Q: The target is a DUF600 family protein from an unclassified Agarivorans: MDQNSVELLQKIFEIIDSDLSSKGFDYLRFEYSCLRWDGLGMKECSLTFHDDEGLHEDCSIEDHKIHFLFDDLHREMKDRGEDWKSCFIIFEQGKVKTRFGYEENPPPW

The starting antibody Fv is: VH: EVKLLESGPGLVAPSESLSITCTISGFSLTSNAVSWIRQPPGKGLEWLGVITSGGDTYFNSLFKSRLSITRDNSKSQVFLEMDSLQTDDTAMYYCAKVRFLAGLDYWGQGTSVTVSS VL: EIVMTQSPKFMSTSIGDRVNITCKATQNVGSYVTWYQQKPGQSPQALIFLADFRETGVPARFTGSGSGTDFTLTINNVKSEDLADYFCLQSYGYQATFGSGTKLEIK

Predicted complex (target, then binder):
């Protein structure tokens, strides 16, 4: 992965981390996923996180710049032939894992 | 806290229909899909179908002609209907929450259905 | 439809051993494979999703690997509480399918 894409992923992480911290959550793990439907302009994204009280689901991110960062990330990667359709970001114990899915017709669920 | 709880009839006569209700809490049906799975006694898991966050349904082709999945978002309930039950439809029936594009992450405790005359 | 061929069907092992359970898909399913543990009398619980991401609270001795058609769940340093049935699930297709399952017994 090139340096520009790494920098964009770091900014995405910082937005998620800042959002959770500003709401007072001392999380242990978060999972962020995003599906892109090219041609329809639709996105579907989900944020969940765990703290010492359990799982928190259906969390929204108030800093809407995250959507533009994902668009930039997609453009940077697509220009190099990596036209991903889904992105998963998992943060736990100081480590970030990412997975991109490239299937032309990702499952609808 | 995410929870799913199945409620069904327990005993069903052959050729009759099955109705099972999955009541959920800790997540929204408008944002999350729910899947149905069954497990015959002493056997493996069989995926039955799913209702997506948008309300679309997909079914295991082996059961497609006998299955219906619907929901009531205001009651946080998902419904499984199955027609023309036979004794080999005896199983534990589960509902499970879908982690979007990543399988099933939370399961109900299951409800036992026995098909017997 | 996509068939998941899981092996072995049965395995008897000793505490401290390393166990490999495999699933092979009849077509490329990317990384859309989840591994489940089902202890006696319980519902299945997710261990590994997206082939190698560990679910919250799952011990590090459980690891997943593979992509495409060949997937492996590895249990390192088997413990008595690992007595269970194990299943893979592919969720790439419009219809998900489970592997047939592996019964793990501890000597």
């Amino acid at each position: 992965m090139d340096q520009n894409s790494v920098e964009l992923l770091q900014k995405i992480f910082e937005i998620i981390d800042s959002d959770l911290s500003s709401k007072g959550f001392d999380y242990l793990r978060f999972e962020y996923s995003c599906l892109r439907w090219d041609g329809l302009g639709m996105k579907e994204c989900s944020l969940t996180f765990h703290d010492d009280e359990g799982l928190h689901e259906d969390c929204s991110i108030e800093d809407h710049k995250i959507h533009f960062l994902f668009d930039d990330l997609h453009r940077e990667m697509k220009d190099r032939g990596e036209d991903w359709k889904s992105c998963f970001i998992i943060f736990e114990q100081g480590k970030v894992k990412t997975r991109f899915g490239y299937e032309e017709n990702p499952p609808p669920w | 806290e995410v929870k799913l709880l199945e409620s069904g009839p327990g005993l069903v006569a052959p050729s009759e229909s099955l109705s099972i209700t999955c009541t959920i809490s800790g997540f929204s049906l408008t944002s999350n899909a729910v899947s149905w799975i069954r497990q015959p006694p002493g056997k493996g898991l069989e995926w039955l179908g799913v209702i997506t966050s948008g309300g679309d349904t997909y079914f295991n082709s082996l059961f497609k002609s006998r299955l219906s999945i619907t929901r009531d978002n205001s009651k946080s309930q998902v419904f499984l209907e199955m027609d023309s039950l036979q004794t080999d439809d005896t199983a534990m029936y589960y509902c499970a929450k879908v982690r979007f594009l990543a399988g099933l992450d939370y399961w109900g405790q299951g409800t036992s259905v026995t098909v017997s005359s | 439809e996509i068939v998941m061929t899981q092996s072995p069907k049965f395995m008897s092992t000793s505490i401290g051993d390393r166990v490999n359970i495999t699933c092979k898909a009849t077509q490329n399913v990317g990384s859309y494979v989840t591994w489940y543990q089902q202890k006696p009398g319980q519902s299945p619980q997710a261990l590994i999703f997206l082939a190698d991401f560990r679910e919250t609270g799952v011990p590090a001795r459980f690891t997943g690997s593979g992509s495409g058609t060949d997937f492996t769940l590895t249990i390192n340093n088997v413990k008595s509480e690992d007595l269970a049935d194990y299943f893979c699930l592919q969720s790439y297709g419009y219809q998900a399918t489970f592997g047939s399952g592996t019964k793990l017994e501890i000597k």

How does it sit?

A: All structures and binding outcomes here are computed, not measured. H: and L: mark the antibody's heavy and light chains, target residues have no prefix, and each chain is numbered sequentially.

Both chains surround W109. H:F100 and H:L101 of CDR-H3 lie against L35, while H:R99 forms a salt bridge with E31. CDR-L2 covers the strand residues F88, I90, K97 and R99.

Q: What does H:F27→D do?

A: This CDR-H1 phenylalanine only grazes E57. Predicted binding is about the same, so the starting design stays. Aspartate finds no steady partner, and there was probably little to lose.

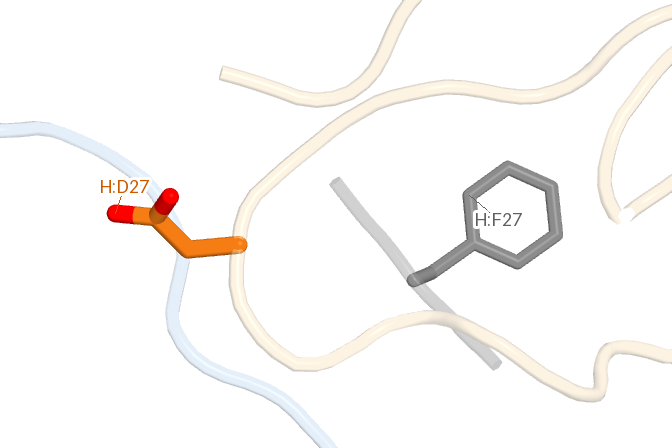
H:F27→D, with the old binder overlaid on the new pose and no target residue near enough to draw; close-ups show old side chains gray, new ones orange and target residues blue. Throughout, dashed lines are the polar contacts of just the one model drawn; only those that persist from model to model count as bonds in the text.

Q: And H:F27→D + L:G30→N + L:R54→T?

A: Besides H:F27 near E57, L:G30 brushes E103 and the L:R54 backbone hydrogen-bonds to R29. This variant is predicted to bind better and becomes the best design so far. Both light-chain contacts persist, H:D27 meets the like-charged E57, and L:Y92 moves from E103 to P107. These contacts do not clearly explain the gain, and no single substitution can be credited.

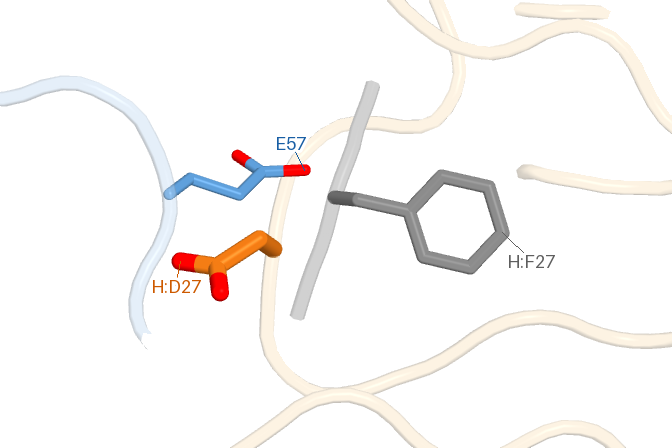
H:F27→D beside E57, with the old binder overlaid on the new pose.

Q: With those carried forward, what about L:A96→Q?

A: This CDR-L3 alanine rests against W109. The result is a predicted loss. Glutamine hardly reaches W109, which gains other heavy-chain contacts but loses H:W47. A longer, polar side chain seems to disturb the pocket around the tryptophan.

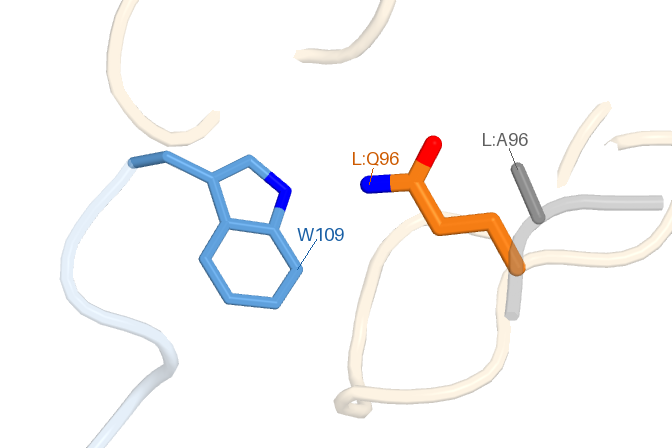
L:A96→Q beside W109.

Q: How does L:F53→L fare?

A: The CDR-L2 ring spans F88, I90, K97 and R99. The variant is predicted to bind far worse. Leucine merely skims I90 and R99, and neighbouring L:D52 loses its salt bridge and backbone hydrogen bond to K97. The broad ring probably both covers these strands and positions its neighbour.

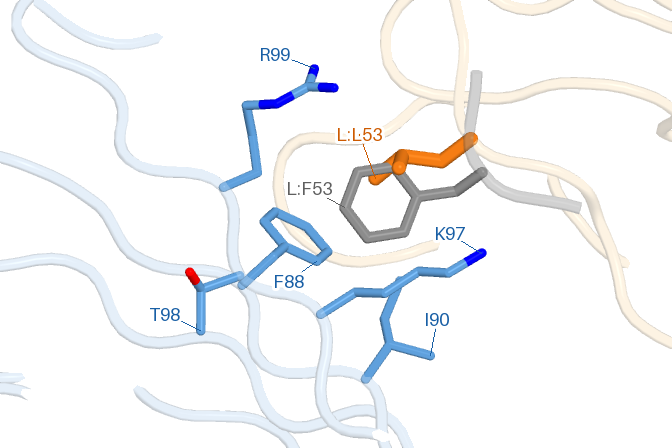
L:F53→L with F88, I90, K97, T98 and R99.

Q: What about H:L104→M?

A: This CDR-H3 leucine just reaches W109. Predicted binding hardly changes, so leucine stays. Methionine makes fuller contact with W109, which may add little to an already well surrounded ring.

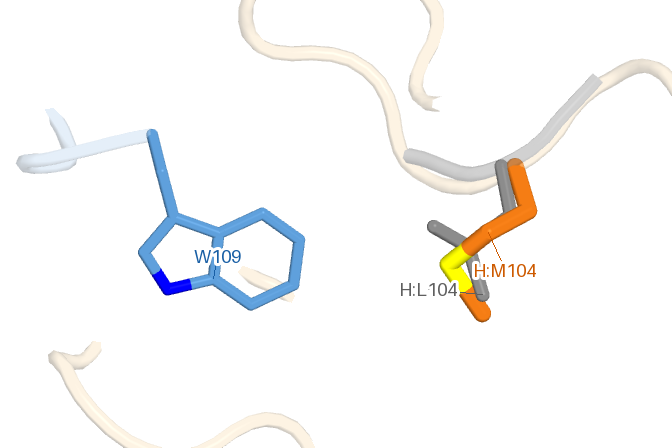
H:L104→M beside W109.

Q: And H:F100→L, in the same loop?

A: Phenylalanine lies against S33, C34, L35 and E44. This is a predicted gain, giving a new best design so far. Leucine keeps those partners, H:L101 and L:Y32 gain contact with S86, and L:E55 no longer sits near the like-charged E31, although H:N32 loses a hydrogen bond to E57. The smaller hydrophobic side chain may let nearby loops settle better.

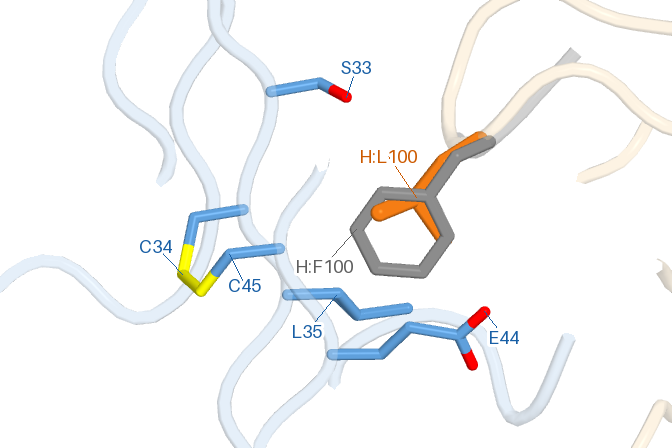
H:F100→L with S33, C34, L35, E44 and C45.

Q: Building on that, what does H:Y58→W do?

A: The CDR-H2 tyrosine leans on W109. Predicted binding stays level, and the substitution is dropped. Tryptophan also reaches P108, apparently to little benefit.

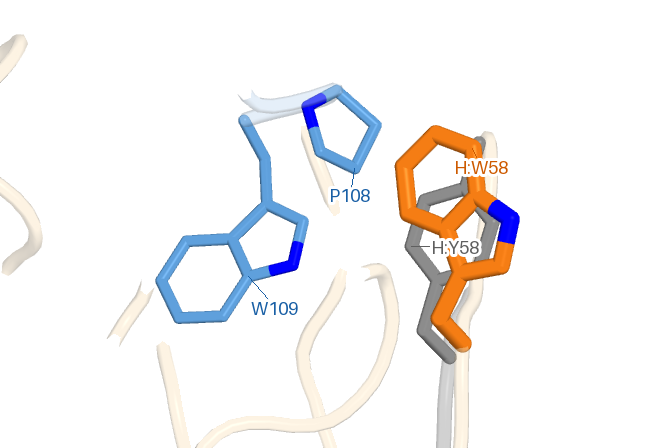
H:Y58→W with P108 and W109.

Q: What about H:L101→N + H:Y106→W + L:T54→S?

A: H:L101 touches L35, S86 and F88. H:Y106 rests on L55 and hydrogen-bonds to its backbone, while the L:T54 backbone bonds to R29. Together the substitutions bring a large predicted loss. Asparagine touches L35 and P107 but leaves S86 and F88, tryptophan loses the hydrogen bond, and serine keeps the R29 link. Placing a polar residue on a hydrophobic patch is a plausible cause, though this variant does not isolate it.

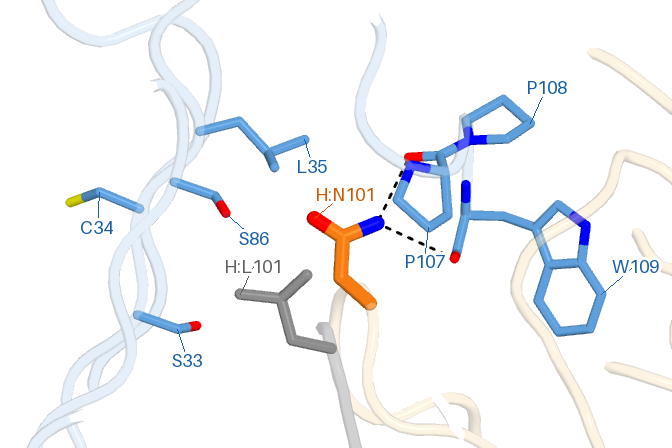
H:L101→N with nearby residues including L35, S86 and P107.

Q: How about H:L29→H?

A: This CDR-H1 leucine has no stable target contact. The variant is predicted to bind about equally and is not kept. Histidine only brushes E57, probably too lightly to matter.

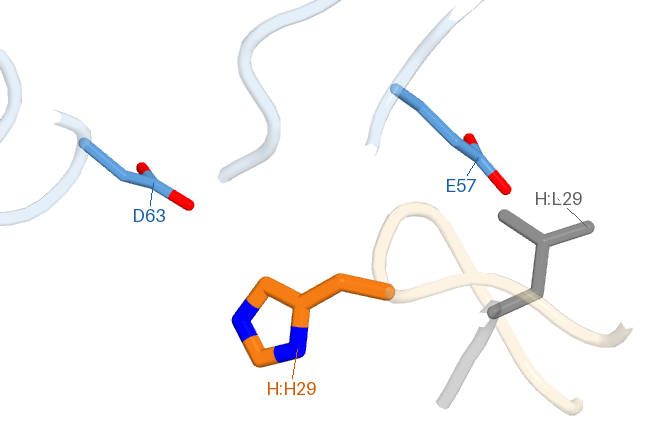
H:L29→H with E57 and D63, the old binder overlaid on the new pose.

Q: What happens with H:Y106→V?

A: This is the CDR-H3 tyrosine that touches and hydrogen-bonds to L55. Predicted binding is essentially unchanged, so tyrosine stays. Valine keeps the contact without the bond. New hydrogen bonds from H:E1, H:V2 and H:T30 to H56, L55 and E57, respectively, may compensate.

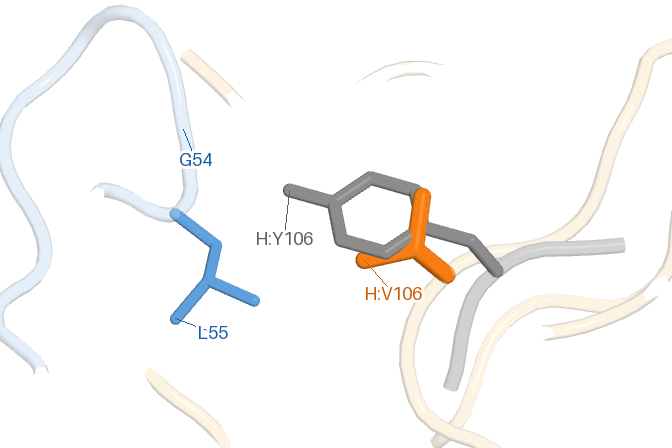
H:Y106→V with G54 and L55.

Q: And L:Y94→P?

A: This CDR-L3 tyrosine lies on P108, and its backbone bonds to W109. Predicted binding holds steady, and the substitution is not adopted. Proline preserves both interactions, suggesting that neither needs the aromatic ring.

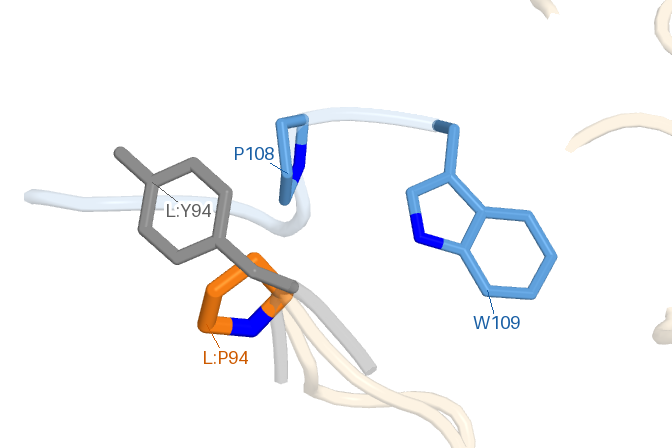
L:Y94→P with P108 and W109.

Q: What does H:S28→I do?

A: The CDR-H1 serine makes glancing contact with E57. No real change in binding is predicted, so serine remains. Isoleucine touches E57 just as lightly, consistent with a peripheral position.

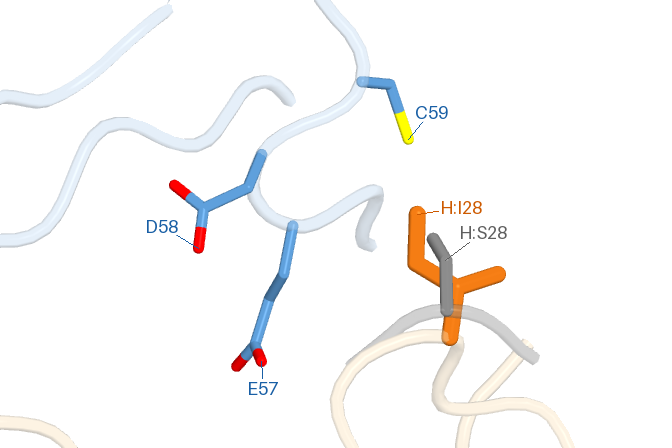
H:S28→I with E57, D58 and C59.

Q: How does L:Y92→F fare?

A: This CDR-L3 tyrosine rests on P107 and hydrogen-bonds to the N105 backbone. The variant is predicted to bind worse. Phenylalanine loses that bond and only skims P107 and P108, although L:N30 gains a bond to E103. The tyrosine hydroxyl likely anchors the ring.

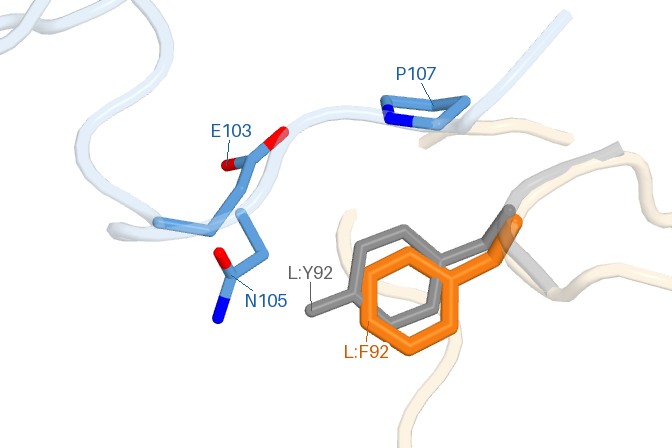
L:Y92→F with E103, N105 and P107.

Q: What about H:S28→D + H:S35→D + L:F53→L?

A: H:S28 grazes E57, H:S35 has no steady partner, and L:F53 covers F88, I90, K97, T98 and R99. The predicted loss is large. H:D28 makes no lasting contact, and H:D35 brings a charge to the edge of W109. Leucine retains F88, I90 and R99, but L:D52 again loses K97. L:F53→L could account for this, given its earlier effect alone, though the aspartates may contribute.

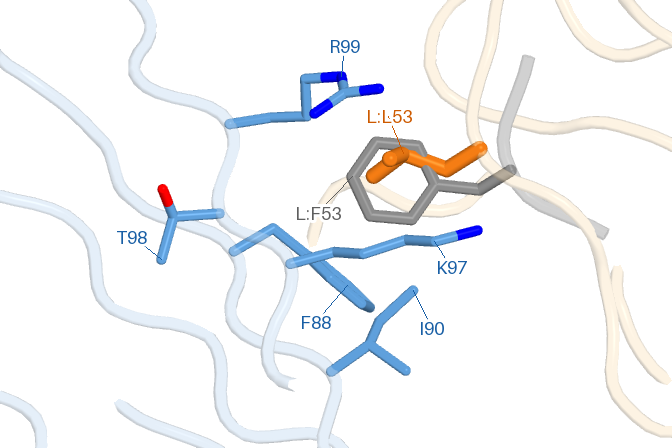
L:F53→L with F88, I90, K97, T98 and R99.

Q: And H:L29→R + H:R99→Y + L:Y32→E?

A: H:L29 lacks a steady contact, and H:R99 pairs with E31 near R29. L:Y32 of CDR-L1 hydrogen-bonds to S86 and E103 and touches P107. This variant is predicted to bind far worse. The pose shifts: H:R29 brushes E57 and D58, H:Y99 only grazes P108, and L:E32 pairs with the target's R99. H:Y58 and H:V98 leave W109. Losing the original polar anchors may unseat the antibody, but the individual effects cannot be separated.

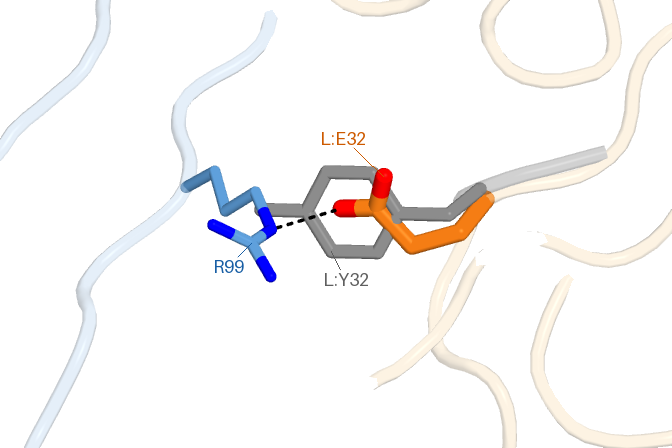
L:Y32→E beside the target's R99, with the old binder overlaid on the new pose.

Q: What does H:R99→H do?

A: Arginine forms the E31 salt bridge while sitting near the positive R29. The outcome is a large predicted loss. Histidine hydrogen-bonds to E31 and touches F88, and L:T56 loses its bond to the target's H50. A shorter, mostly neutral side chain probably cannot replace the charge pairing.

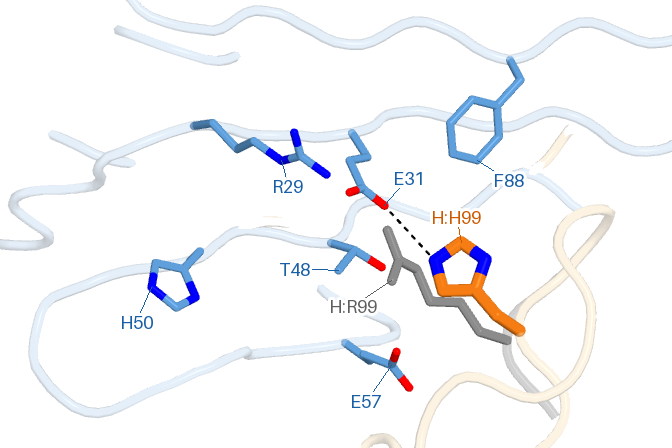
H:R99→H with target residues including R29, E31, H50 and F88.

Q: Which design is best overall?

A: The one carrying H:F27→D + H:F100→L + L:G30→N + L:R54→T. It is predicted to bind far better than the start, with a confidently modelled interface: VH: EVKLLESGPGLVAPSESLSITCTISGDSLTSNAVSWIRQPPGKGLEWLGVITSGGDTYFNSLFKSRLSITRDNSKSQVFLEMDSLQTDDTAMYYCAKVRLLAGLDYWGQGTSVTVSS VL: EIVMTQSPKFMSTSIGDRVNITCKATQNVNSYVTWYQQKPGQSPQALIFLADFTETGVPARFTGSGSGTDFTLTINNVKSEDLADYFCLQSYGYQATFGSGTKLEIK

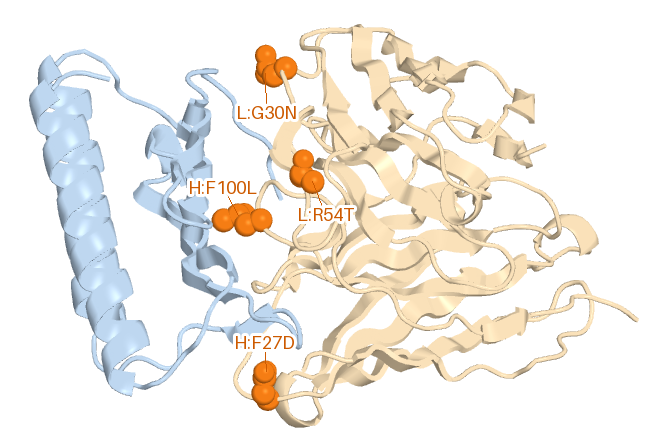
The final complex, with the target pale blue, the binder pale orange and side chains that differ from the start as orange spheres.

Q: So what does this target want from a binder?

A: The predictions favor an aromatic ring at L:53 over F88 and I90, with L:D52 paired to K97, an arginine at H:99 for E31, and a tyrosine at L:92 whose hydroxyl reaches the N105 backbone. They prefer leucine to phenylalanine at H:100, and small alanine to glutamine at L:96 beside W109. Hydrophobic H:L101 and hydrogen-bonding L:Y32 also look worth keeping, though that evidence comes from combined substitutions.

Single substitutions at H:27, H:28, H:29, H:58, H:104, H:106 and L:94 leave predicted binding about level. What the predictions discourage is shrinking L:F53, removing the H:R99 charge or the L:Y92 hydroxyl, and crowding W109 with polar side chains.